An aspartate, surrounded on its helix by methionine, alanine and phenylalanine, set a negative charge into an otherwise greasy patch of this target, a RimJ/RimL-family protein N-acetyltransferase from Microbacteriaceae. The binder was a nanobody, numbered here sequentially along its chain. All structures and binding outcomes below came from computation, not measurement.

Target: MIPATLTTARLRLDAISSADNDAVFEYCNDTDLQGYVPVPVPYTHQAAASYTEGYAPKAPWLWAIRLLEEQRLLGVIELKPHELRSAELGYWLGDPHRGQGIMTEAAMAVIDFGFSADGAALAHIDWCAVVGNIGSATVAQKIGMRYEGLRRQSLPHRDRRLDAWFASILSTDDREPQTGWPL

Starting nanobody: EVQLVESGGGLVQPGGSLRLSCAASGRSLSRYYLGWYRQAPGKGRELVAGIFGNGVIKGYADSVKGRFTISRDNAKNTLYLQMNSLRPEDTAVYYCAFMPLYYTENSQEPYAYWGQGTLVTVSS

Predicted structure:
């Protein structure tokens, strides 16, 4: 599947391909990312190829995040379909690119596409992250998601299960940042 | 269709303050990136300040940082620029812009909606 290319003020969100293997390999070997995202450890070139060539072609709404005029993947963002017009928002950003508003810009575009009639026409988008993933939670808060709670041992993470934060947003919700987050 | 109307420009002495407003009709602010741009005589149009329509992630040009504040009021569908400690180099026509959060190759919206501009003159 090839997702629609989305263009923002600074970013191009488009299909992942094998040209991205080196960037995926590099960023998924980051210790901080590995603490919150359940990638294999150590992360190999074959794991990167399985992701870009095996997983990505099957995902209807998975984007590489790039700067407008550049080819290098900076991170990924995805809407993973649920039944009945719903999807889970997931994302990660390579370590050098964090703290610059890049993921918030991408996520704003993706949830707007997600709810648009000409886009994914979703009614509901949810999100979860390992407890302590402040970066991911901050993005979810800034795009207007409502925090819904902590669920004990709800996320598998390699050889164990970790506690997770959960949130959601409805197509009818305003997108103002909400209070009530454990941030 | 989005229509933007700026107001609040005028003549002010150095060190003074002005508040610019940009009233929008036709669409909710929350679906746009919002900006104030300015164009001095003989110069190109430059971004002064930007904000997401839901109020997050404010950005400022270095020349105005600490003196100008961008804000918005979604209930009034209005974008603001508070300009303090004005200097002669701030003299320009100021424009508001609403830019879609994303574009596709099939998008029928323009890359930005622009107001008519409001003149700010800073002179003693």

In the starting model, the binder's CDR2 loop rested against target Met108, Lys142 and Pro177, while CDR3 reached from the aspartate, Asp112, across to Leu6 and Thr7.

## Step 1: Val56 and Tyr102

For the binder changes Val56 to Glu and Tyr102 to Asp, the predicted binding verdict was strongly unfavorable. Val56, in CDR2, had packed against target Lys142 and Pro177. Tyr102, in CDR3, had nestled among target Leu6, Ala109, Asp112 and Phe113 and hydrogen-bonded to Ser116. The variant had no reliable pose. Replacing that ring with a negative charge beside Asp112 was a plausible cause, though either change could have contributed.

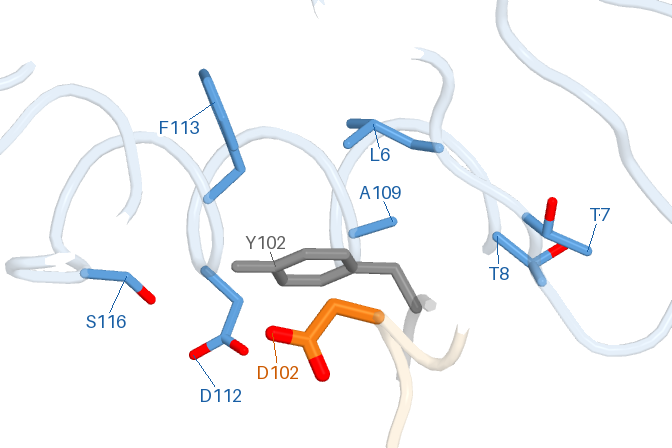
Tyr102 to Asp, overlaid on the earlier pose, with the old side chain gray, the new one orange, and target residues including Leu6, Asp112 and Phe113 blue. Only one of the repeated predictions is pictured each time, with dashes for its possible hydrogen bonds; a bond that most other predictions lack is treated as absent in the text.

## Step 2: Leu101 and Thr104

Changing the binder's Leu101 to Met and Thr104 to Ala was expected to weaken binding greatly. Both sat in CDR3, where Leu101 had leaned on target Asp112 and Thr104 had only grazed target Thr5 and Leu6. No convincing complex emerged, and those modest contacts did not explain why.

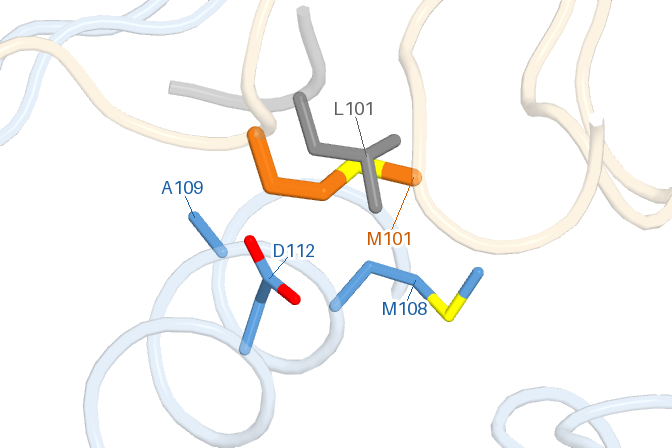
Leu101 to Met near target Met108, Ala109 and Asp112.

## Step 3: Leu29 and Val56

Incorporating Leu29 to Ile and Val56 to Ile sharply reduced predicted affinity. The binder's Leu29, in CDR1, had made no consistent contact, and position 56 gained just one carbon where it had met target Lys142 and Pro177. Yet the binder could no longer be placed with confidence. A snug fit or altered loop shape might have been responsible.

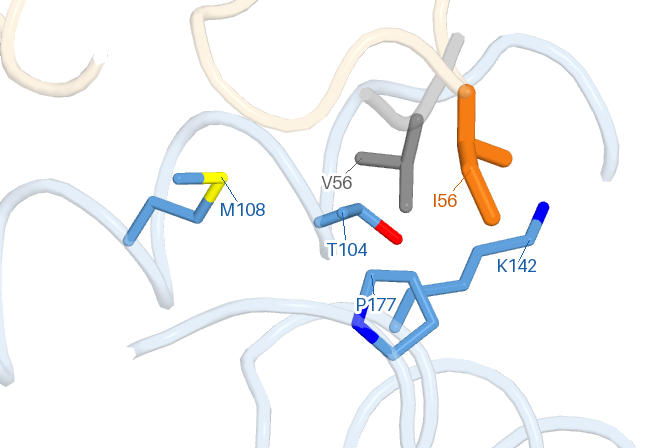
Val56 to Ile among target Thr104, Met108, Lys142 and Pro177.

## Step 4: Asn54 and Tyr102

Asn54 to Arg with Tyr102 to Val put the binder's computed binding far below the running best. Asn54, in CDR2, had packed against target Met108, Arg175 and Pro177 and hydrogen-bonded to the backbones of Lys142 and Arg175. Arginine was probably too long for that arrangement, while valine lacked tyrosine's ring and hydroxyl. With no dependable pose, the two effects could not be separated.

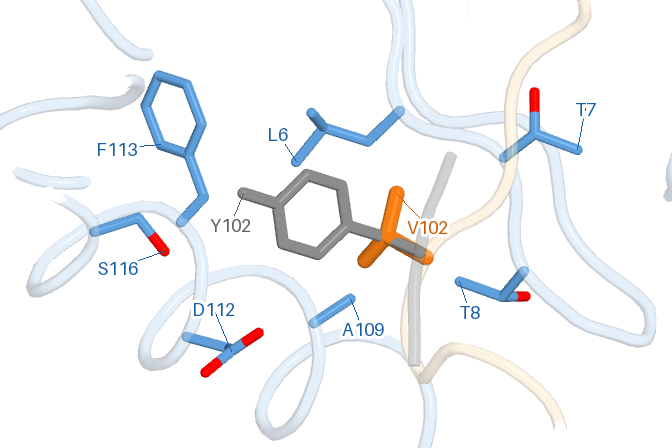
Tyr102 to Val, laid onto the earlier pose, near target Leu6, Ala109, Phe113 and Ser116.

## Step 5: Tyr32 and Phe52

Once Tyr32 to Phe and Phe52 to Gly were introduced, the nanobody became a much weaker binder in the prediction. Tyr32, in CDR1, had no lasting target contact, but Phe52, in CDR2, had lain against target Glu105 and Met108. Glycine removed that entire side chain, perhaps explaining why no trustworthy pose remained, although neither change was tested alone.

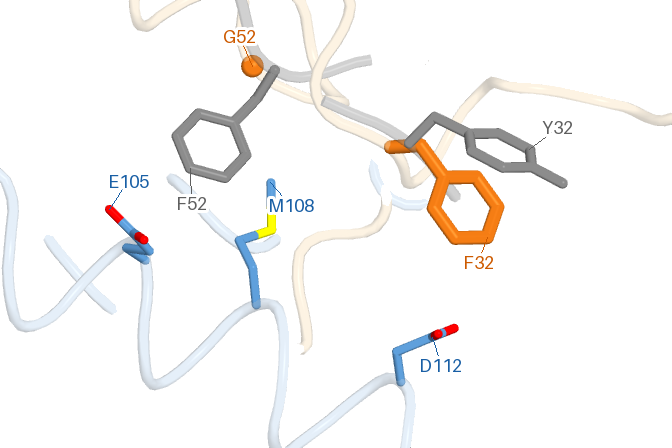
Phe52 to Gly and Tyr32 to Phe, laid onto the earlier pose, with target Glu105, Met108 and Asp112.

## Step 6: Leu101 and Tyr102

Looking at Leu101 to His and Tyr102 to Arg, the computed verdict was heavily unfavorable. Both binder residues had packed against target Asp112, so a histidine and an arginine might have seemed good partners for it. But the model found no secure placement, suggesting that the surrounding hydrophobic surface mattered more than the nearby charge.

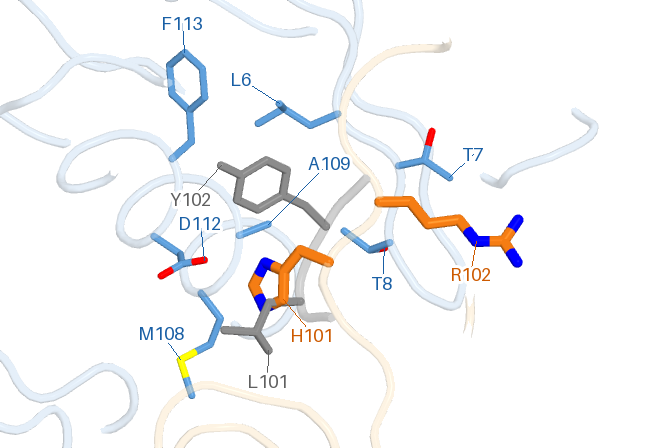
Tyr102 to Arg and Leu101 to His, laid onto the earlier pose, near target Met108, Asp112 and Phe113.

## Step 7: Val56 and Leu101

Val56 to Gly together with Leu101 to His was expected to weaken binding severely. Glycine removed the binder side chain that had met target Lys142 and Pro177, and histidine put a polar ring where leucine had touched Asp112. Either could have loosened the packing, and the pose was again uncertain.

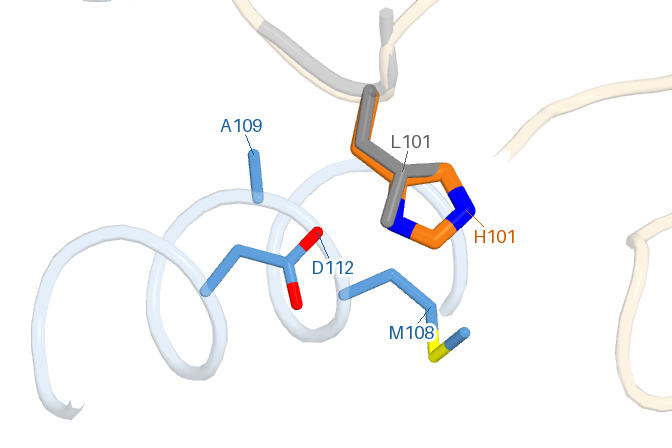
Leu101 to His beside target Met108, Ala109 and Asp112.

## Step 8: Leu101

Incorporating Leu101 to Arg on its own cut predicted affinity drastically. Arginine could in principle have formed a salt bridge with target Asp112, but no credible complex appeared. This isolated change suggested that the spot suited a compact hydrophobic side chain better than a long, charged one. The starting design was still the running best.

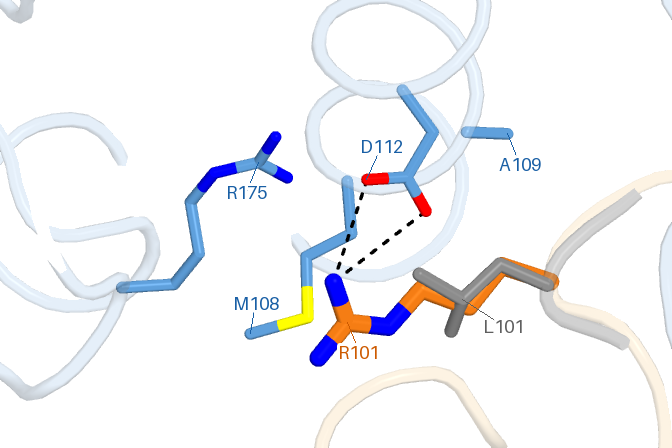
Leu101 to Arg near target Met108, Asp112 and Arg175.

## Step 9: Ser30 and Thr104

Ser30 to Gln and Thr104 to Val on the binder brought modelled binding up against the running best. Ser30, in CDR1, had made no regular contact, whereas the longer glutamine packed against target Arg175 and hydrogen-bonded to its backbone. The neighboring binder Arg31 also gained a hydrogen bond to target Ser116. Val104 only brushed target Thr5 and Leu6, as threonine had. The contacts pointed toward position 30, without proving it responsible, and both changes were carried forward.

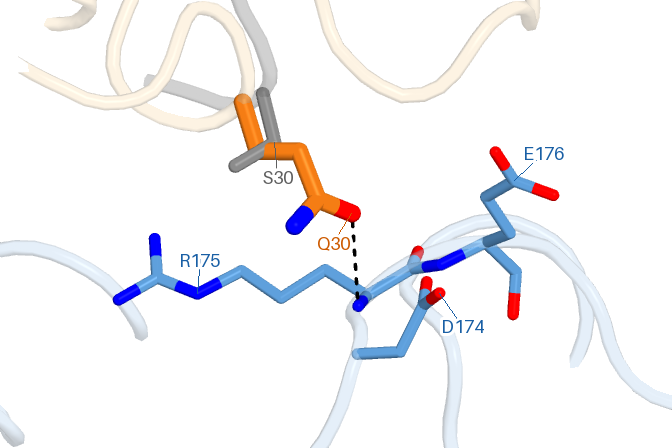
Ser30 to Gln beside target Asp174, Arg175 and Glu176.

## Step 10: Gln30 and Arg31

With Gln30 to Phe and Arg31 to His introduced, the nanobody became a tighter predicted binder. Phe30 gave up glutamine's hydrogen bond but spread across the target loop at Asp174, Arg175 and Glu176. Arg31 had formed a salt bridge with target Asp112 and a hydrogen bond to Ser116, while sitting close to the like-charged Arg175. His31 hydrogen-bonded to Asp112 without that repulsion. Broader packing and relief of the charge conflict may both have helped, and the pair joined the running best.

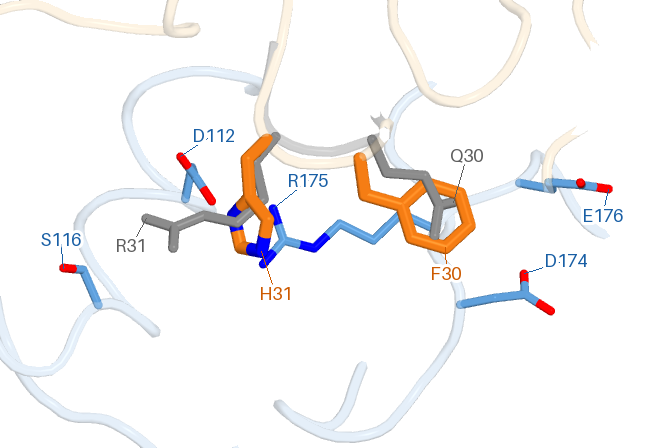
Gln30 to Phe and Arg31 to His with target Asp112, Ser116 and Asp174 through Glu176.

## Step 11: Tyr103

For Tyr103 to Arg, the predicted verdict was favorable. This CDR3 position kept its backbone-to-backbone hydrogen bond with target Thr7. The new contacts appeared further along, where the binder's Glu105 gained backbone and side-chain hydrogen bonds with target Thr5 and a salt bridge with target Arg12. Arginine seemed to act indirectly, perhaps by letting the loop settle differently. It was kept.

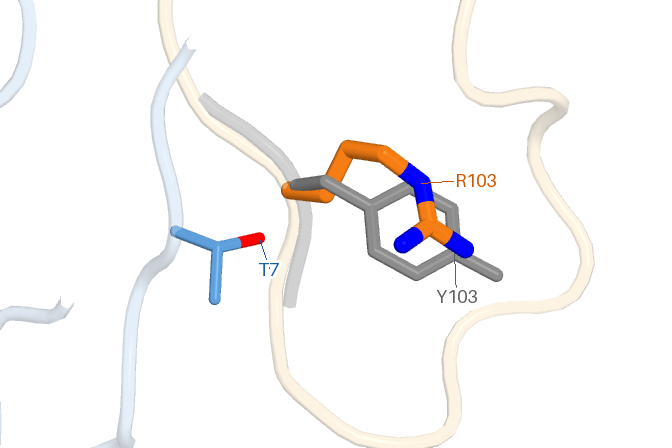
Tyr103 to Arg beside target Thr7.

## Step 12: Asn54 and Tyr102

Asn54 to Arg with Tyr102 to His was expected to weaken binding substantially, and yielded no reliable pose. Arginine displaced the binder asparagine that had bonded to the target backbone at Lys142 and Arg175. Histidine retained a ring, but a smaller, more polar one, probably less suited to target Leu6 and Phe113. Either could have been at fault.

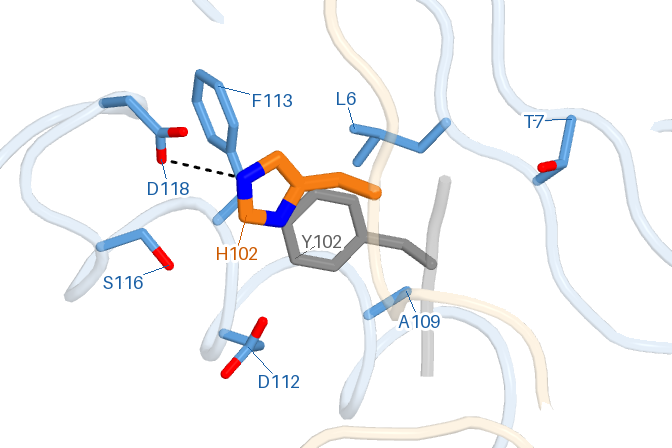
Tyr102 to His among target Leu6, Asp112, Phe113 and Ser116.

## Step 13: Leu101 and Tyr102

Incorporating Leu101 to Met and Tyr102 to Phe greatly reduced predicted affinity. Met101 kept the contacts leucine now made with target Met108 and Asp112, and added Ala109. Phe102 preserved tyrosine's packing but lost the hydrogen bond to Ser116. CDR2 contacts shifted too: binder Ile57 picked up target Thr104, Val56 left target Met108, and Lys58 lost both its salt bridge to target Glu105 and its unfavorable proximity to Arg10. The missing hydroxyl was a suspect, but methionine had also featured in the setback at step 2.

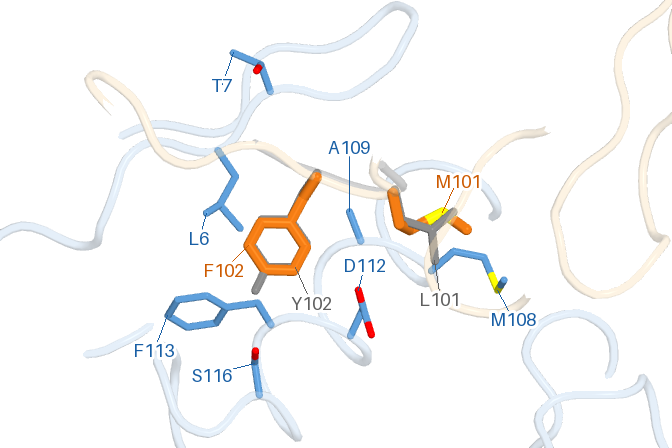
Tyr102 to Phe and Leu101 to Met near target Met108, Asp112, Phe113 and Ser116.

## Step 14: His31

His31 to Val on the binder sent computed binding far below the running best. Valine could not replace histidine's hydrogen bond to target Asp112, and the pose became uncertain. Since arginine had also engaged Asp112 from here, the position appeared to need a hydrogen-bond donor.

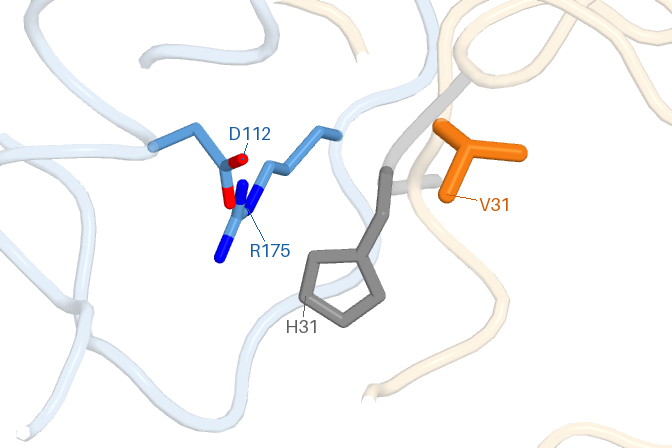
His31 to Val near target Asp112 and Arg175.

## Step 15: Leu101 and Arg103

Once Leu101 to Phe and Arg103 to Tyr were introduced, the nanobody was predicted to be a far weaker binder. Phe101 kept target Met108 and gained Ala109, but left Asp112. Tyr103 touched target Thr7 without the backbone hydrogen bond. In CDR2, Asn54 stopped packing on target Arg175, Val56 lost Met108, and Lys58 no longer sat near Arg10. Tyrosine had supported the Thr7 bond earlier, so the bulky phenylalanine may have disturbed the fit, on top of the undoing of step 11.

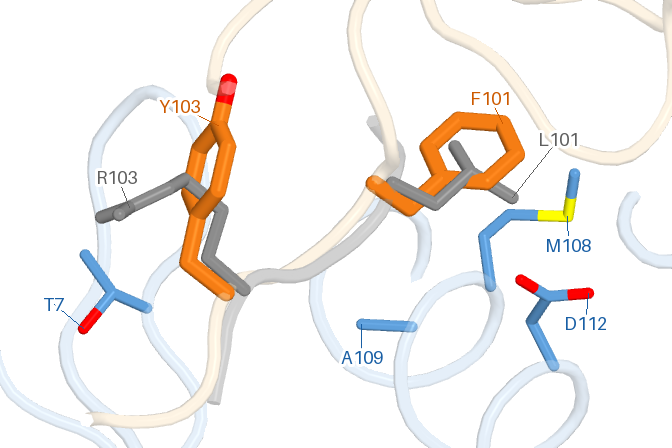
Leu101 to Phe and Arg103 to Tyr with target Thr7, Met108, Ala109 and Asp112.

## What the target wanted

The best design overall came from step 11 and carried Phe30, His31, Arg103 and Val104. It had a confident modelled interface and was predicted to bind far better than the start.

Final nanobody: EVQLVESGGGLVQPGGSLRLSCAASGRSLFHYYLGWYRQAPGKGRELVAGIFGNGVIKGYADSVKGRFTISRDNAKNTLYLQMNSLRPEDTAVYYCAFMPLYRVENSQEPYAYWGQGTLVTVSS

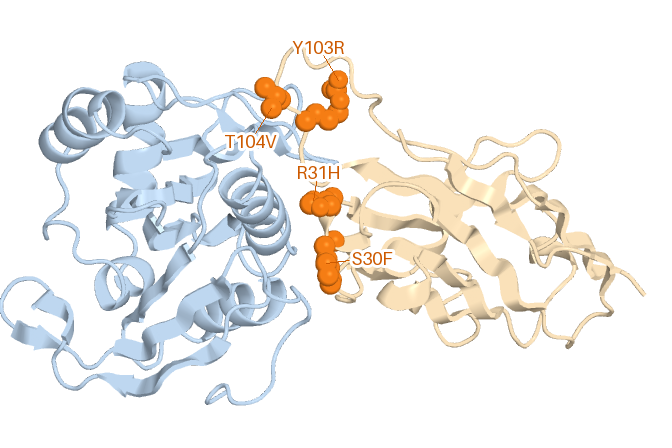
The final complex, with the target pale blue, the binder pale orange, and side chains that differ from the start as orange spheres.

The predictions favored a binder with tyrosine at 102, packing between target Leu6 and Phe113 and bonding to Ser116, and leucine at 101 against Met108 and Asp112. In CDR2 they favored keeping aromatic Phe52, small polar Asn54 and compact Val56, though these were only changed in pairs. Binder Lys58 and framework Arg72 supplied salt bridges to target Glu105 and Glu176.

The predicted gains came around that core: a broad ring at binder position 30 against the Arg175 loop, a donor at 31 for Asp112, and arginine at 103, with the binder's Glu105 reaching target Thr5 and Arg12. The models argued against arginine at 101, valine at 31 and, less conclusively, any replacement of Tyr102. They favored meeting the target's aspartate with a hydrogen bond from CDR1 while leaving the hydrophobic packing around it intact.